A serine flanked by an aspartate and a leucine marks one end of a largely helical site on the target, a phosphopantetheine-binding protein from Cytobacillus praedii. The binder is an 88-residue minibinder. All structures and binding outcomes here come from computation, not measurement.

Target sequence: MSEEILHLLSNIVELPQVMKADIDLRTYGLDSLKTMRLLVEIENVFNIEFDDDDLNMEEFSTLERIVKKTLKLL

Starting binder sequence: SNGRALFLADAFSDVMSEADYKEFIDILPNLAKGSPELESRLKESAKEMWPVKKKILAKGEKGEEAAELEKLQQGFVAAAAELKDVRQ

Target residues are labelled as such; all other residues and all substitutions belong to the binder. Each candidate is built on, and compared with, the best design so far.

## Candidate 1

R4T, E23Q and L31N together are inferior by the score. Originally, R4 in helix 1 forms salt bridges with target E43 and D52. In helix 2, E23 pairs with target R37, and L31 rests on target M36 and V40. The substitutions remove both charges and a nonpolar side chain, but no reliable binding arrangement emerges to show which matters.

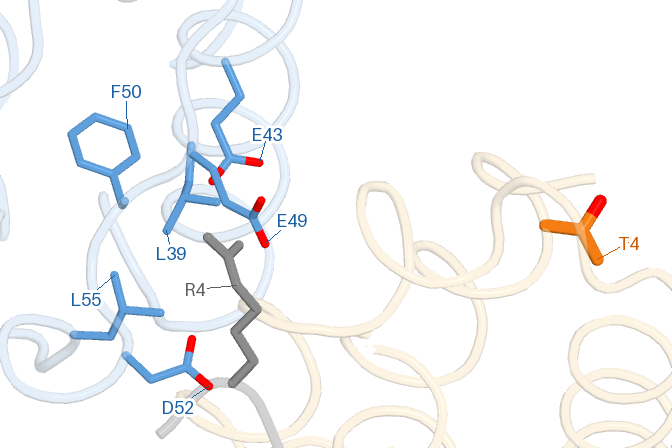
R4T overlaid on the earlier pose near target E43 and D52, with the old side chain gray, the new one orange and target residues blue. These views use one predicted model apiece and draw its polar contacts as dashes; some don't hold up in repeat predictions, and the text doesn't count them.

## Candidate 2

With L8P and D26G, the design is expected to be a weaker binder. L8 only grazes target M36, while D26 pairs with target R37. The new placement is uncertain; proline and glycine may destabilize helices 1 and 2, and glycine cannot form the salt bridge.

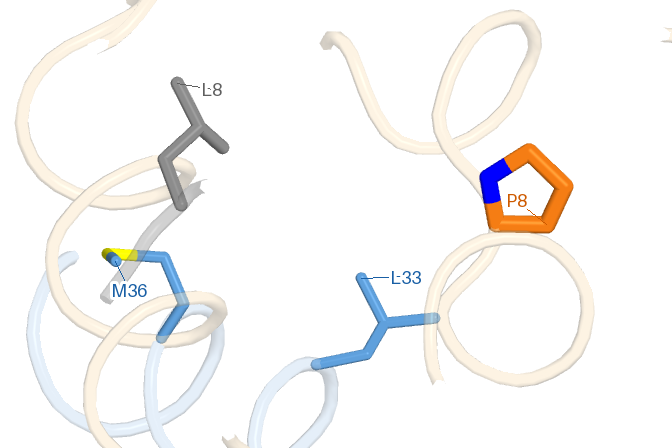
L8P overlaid on the earlier pose beside target L33 and M36.

## Candidate 3

R4I with F7M is far superior by the score, and both are carried forward. I4 trades the arginine's salt bridges for nonpolar contact with target M36 and L39, still touches target L55, and hydrogen-bonds through its backbone to target D52. M7 keeps the phenylalanine's contacts with target T35, M36 and N56, loses target S32 and M57, and adds target L55. Aliphatic side chains may fit this hydrophobic patch better, though neither substitution is tested alone.

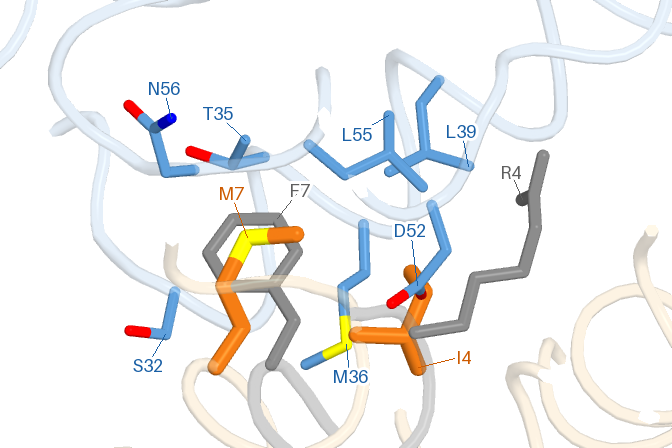
F7M and R4I against target T35, M36, L39 and L55.

## Candidate 4

The combination of M7F, F24L and R87Q is expected to be a much weaker binder. F7 regains target S32 and L24 sits against target L33, previously just brushed. However, helix 4 loses the salt bridge from R87 to target E43, and I4 loses its hold on target L39 and D52. Either the returning ring or the missing charge could be responsible.

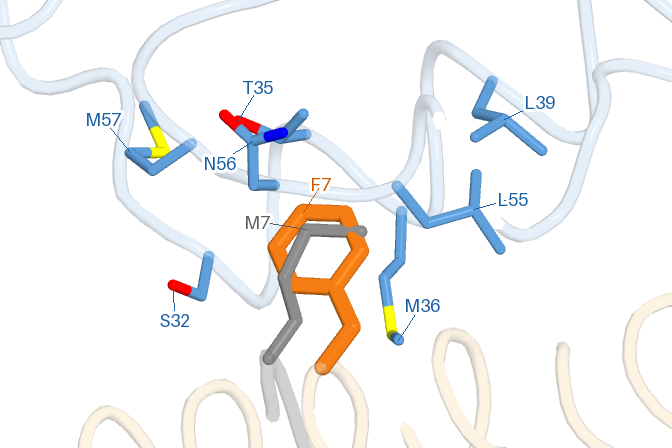
M7F among target S32, T35, M36 and L55.

## Candidate 5

G3K, I4R and F24M give a far inferior score. K3 reaches target D52 and D53, replacing the glycine's backbone hydrogen bond to target L55. R4 pairs with target E43 but gives up target M36 and L39, while position 24 still only skims target L33. The added charges apparently do not offset the lost packing and the loss of D26's salt bridge.

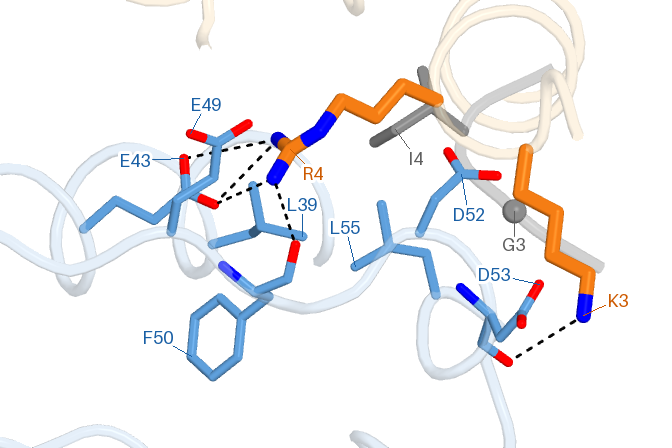
I4R and G3K near target E43, D52 and D53.

## Candidate 6

A much weaker binder is expected from E23D with G34K. E23 pairs with target R37, and the loop residue G34 has no lasting target contact. The candidate cannot be placed reliably, so a shortened acid and a less flexible loop both remain possible causes.

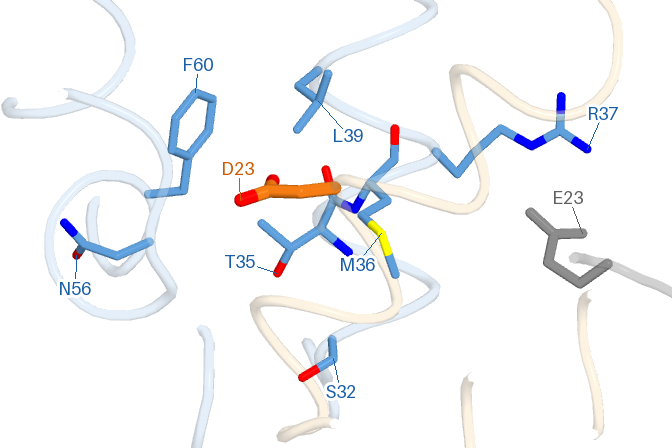
E23D overlaid on the earlier pose, with target M36 and R37.

## Candidate 7

P29A, K43I and D85E yield a design expected to be a much stronger binder, and all are retained. These positions, in helices 2, 3 and 4, have no steady target contact before or after. Elsewhere, A11 and D14 gain target S32 and D31, respectively, while I4 leaves target M36 and L39. The contacts do not explain the gain; removing a helical proline may steady the fold.

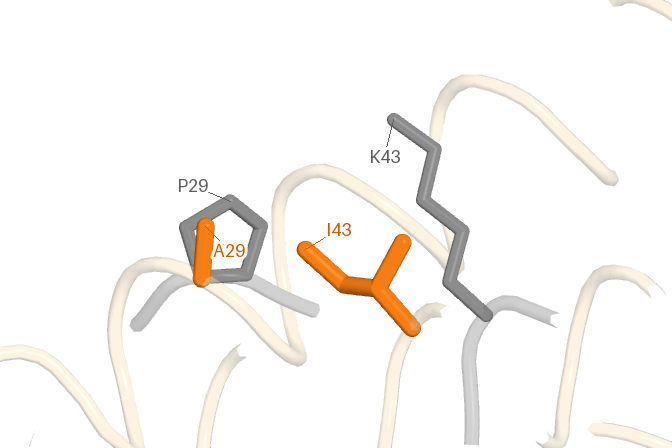
P29A and K43I, with no target residue close enough to draw.

## Candidate 8

By the score, L31P with Q88I is far inferior. L31 lies against target V40, whereas terminal Q88 hardly reaches target E49. No dependable pose results. Proline plausibly distorts helix 2 where it meets the target.

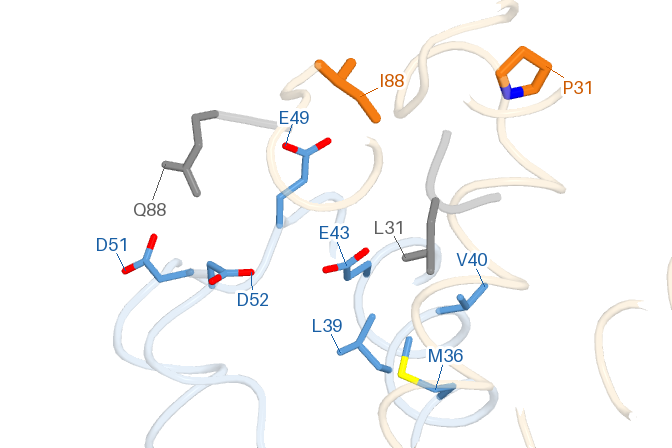
L31P and Q88I overlaid on the earlier pose near target V40 and E49.

## Candidate 9

The L8R and I27L candidate is expected to bind much more weakly. L27 keeps the isoleucine's contacts with target M36 and R37 and adds target V40, but R8 abandons the leucine's contact with target M36. D14 and V15 also release target L33. A charge may be poorly suited beside the methionine.

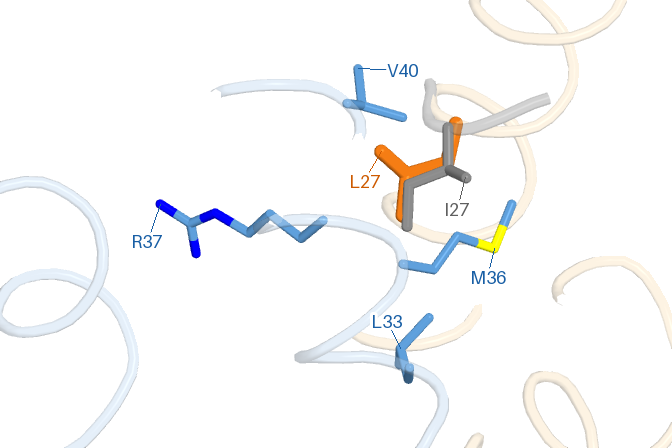
I27L facing target M36, R37 and V40.

## Candidate 10

A11S with D14Y scores about the same and is not adopted. S11 stays against target S32 and L33, adding a backbone hydrogen bond to the former. Y14 removes the like-charge pairing with target D31 and touches target L33, but forfeits the aspartate's hydrogen bonds to the backbone of target S32 and L33. Gains and losses may cancel.

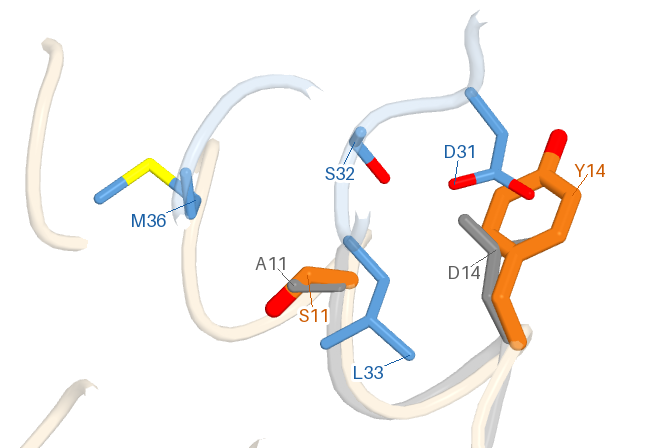
D14Y and A11S beside target D31, S32 and L33.

## Candidate 11

Introducing V15M and N30L makes the design far inferior by the score. Loop position 15 goes from packing against target L33 to grazing it. In helix 2, L30 still meets target V40 but cannot make the asparagine's hydrogen bond to target N44. K33 also loses that partner and D26 loses its salt bridge, suggesting a loosened polar edge.

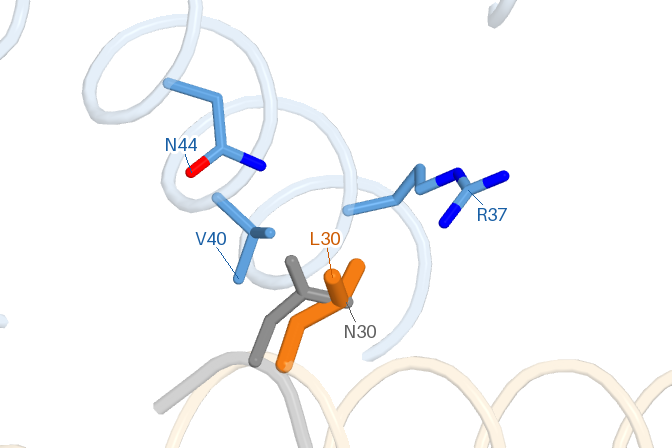
N30L near target V40 and N44.

## Candidate 12

N2K and A11N are expected to produce a much weaker binder. Near the N-terminus, K2 loses the backbone hydrogen bond to target D52 and only brushes target E49. N11 contacts target M36 instead of target S32 and L33, and the binder shifts, taking M7 off target T35 and N56. Asparagine may be too large for the alanine's place.

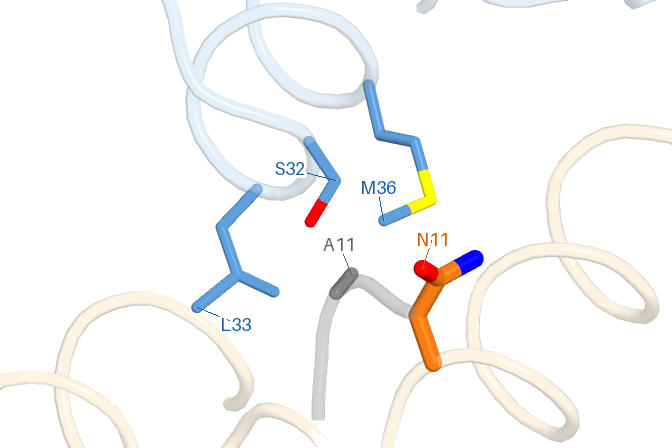
A11N with target S32, L33 and M36.

## Candidate 13

Together, I4Y, I27W and N30Y are far inferior by the score. Y4 reaches target M36 and E43 but drops the backbone bond to target D52. W27 trades target M36 for target V40, and Y30 leaves target V40 and N44. The bulky rings may prevent close seating.

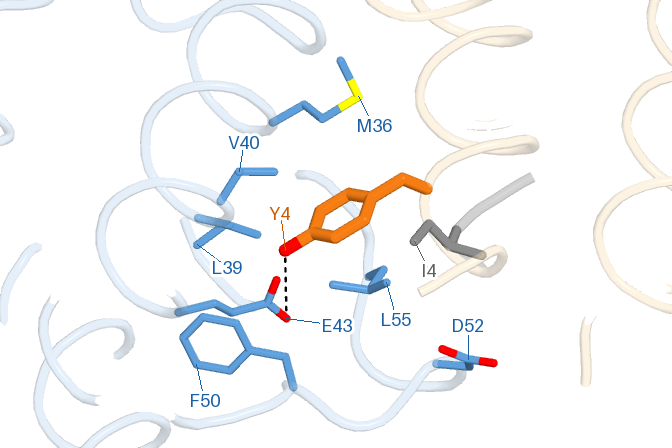
I4Y near target M36, E43, D52 and L55.

## Candidate 14

With D20L and R87K, much weaker binding is expected. Position 20, in helix 2, touches target L33 either way. K87 keeps the charge yet loses both the salt bridge to target E43 and a hydrogen bond to the backbone of target F50, perhaps for lack of arginine's reach. I4 gains nonpolar contacts but releases target D52.

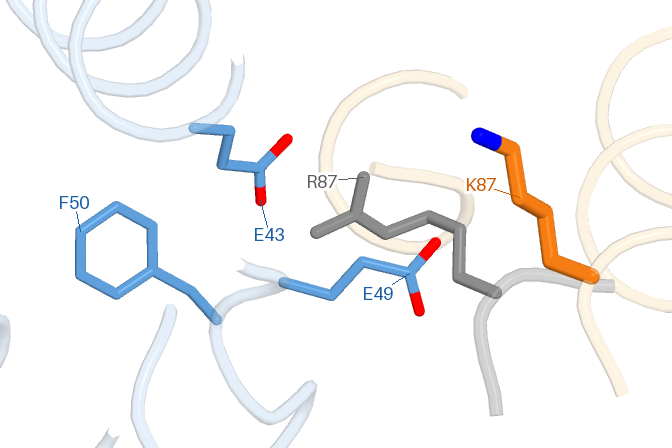
R87K near target E43, E49 and F50.

## Candidate 15

M16R with E23D is superior by the score, and both are carried forward. Loop position 16 has no steady target contact in either form. D23 keeps the salt bridge to target R37 while shedding the glutamate's packing on target L33 and R37. These contacts do not explain the gain, but E23D is evidently tolerated here, pointing to G34K or the different background in candidate 6.

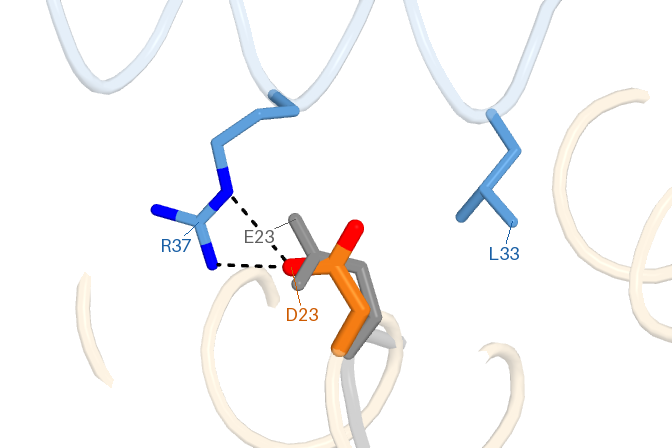
E23D beside target L33 and R37.

## Candidate 16

A design bearing I4V and A11I is expected to be a much weaker binder. V4 preserves the contacts with target D52 and L55, and I11 adds target M36 to the alanine's partners. Yet L8 loses target M36, M7 loses target N56, and D14 loses its bond to target L33, consistent with crowding at position 11.

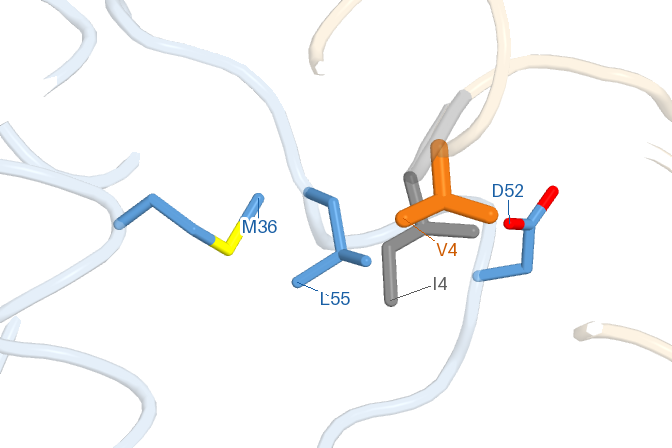
I4V near target M36, D52 and L55.

## Candidate 17

The score is far inferior with D14F and I27F. F14 touches target D31 and L33 but cannot make the aspartate's backbone-directed hydrogen bonds. F27 spreads from target M36 and R37 onto target L33 and V40, while F24, D26 and L31 lose their partners there. The ring may displace its neighbors.

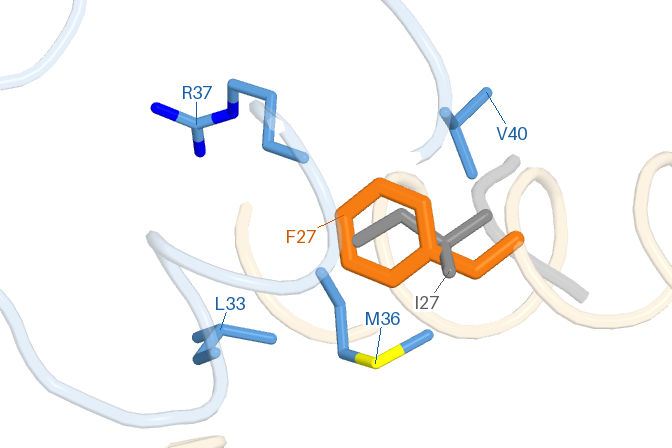
I27F across target L33, M36, R37 and V40.

## Candidate 18

M7Y, D10S and D26Y give what is expected to be a weaker binder. Y7 adds target S32 to the methionine's contacts, and S10 hydrogen-bonds to that serine, which D10 scarcely reaches. Y26 exchanges the salt bridge to target R37 for packing on target R37, V40 and E41 and a hydrogen bond to the last. The added contacts may not repay the lost charge pair.

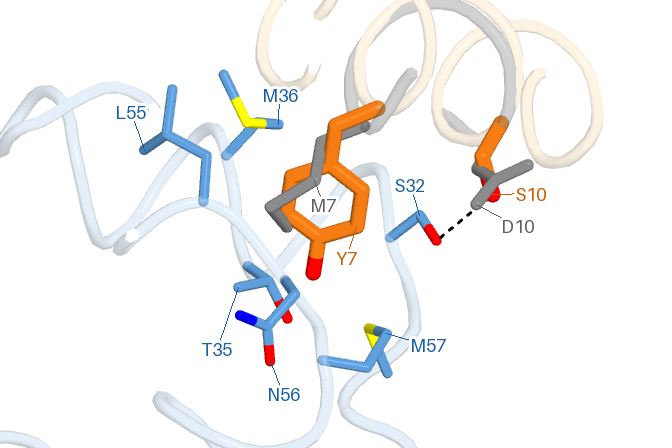
M7Y and D10S near target S32, T35 and M36.

## The overall best design

Candidate 15, carrying R4I, F7M, M16R, E23D, P29A, K43I and D85E, is far superior to the start by the score, and its interface is predicted with confidence.

Final binder sequence: SNGIALMLADAFSDVRSEADYKDFIDILANLAKGSPELESRLIESAKEMWPVKKKILAKGEKGEEAAELEKLQQGFVAAAAELKEVRQ

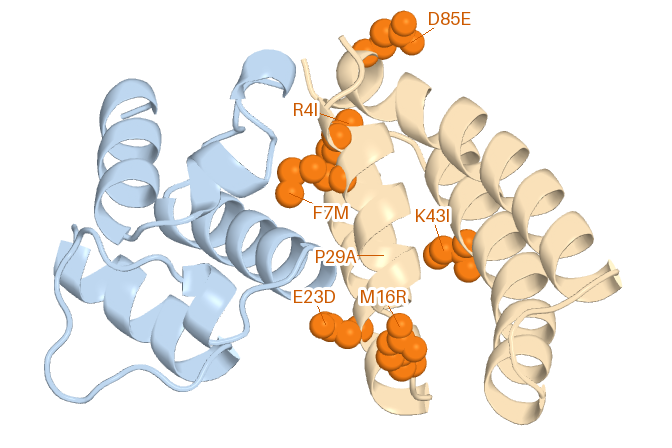
The final complex, with the target pale blue, the binder pale orange and side chains that differ from the start as orange spheres.

Because substitutions come in groups, preferences at single positions are inferences. The predictions favor aliphatic side chains over the target's hydrophobic surface: I4 and M7 around target L55, L8, M7 and I27 around target M36, V15 on target L33, and L31 on target V40. Position 11, facing target S32 and L33, appears to need a small residue such as alanine or serine.

At the rim, they favor acids at 23 and 26 for target R37, N30 for target N44, R87 for target E43, and backbone hydrogen bonds from positions 2 to 4 to target D52. They disfavor helical prolines, positive charges at 4 and 8, and aromatic rings at 4, 7 and 27, even where these add contacts.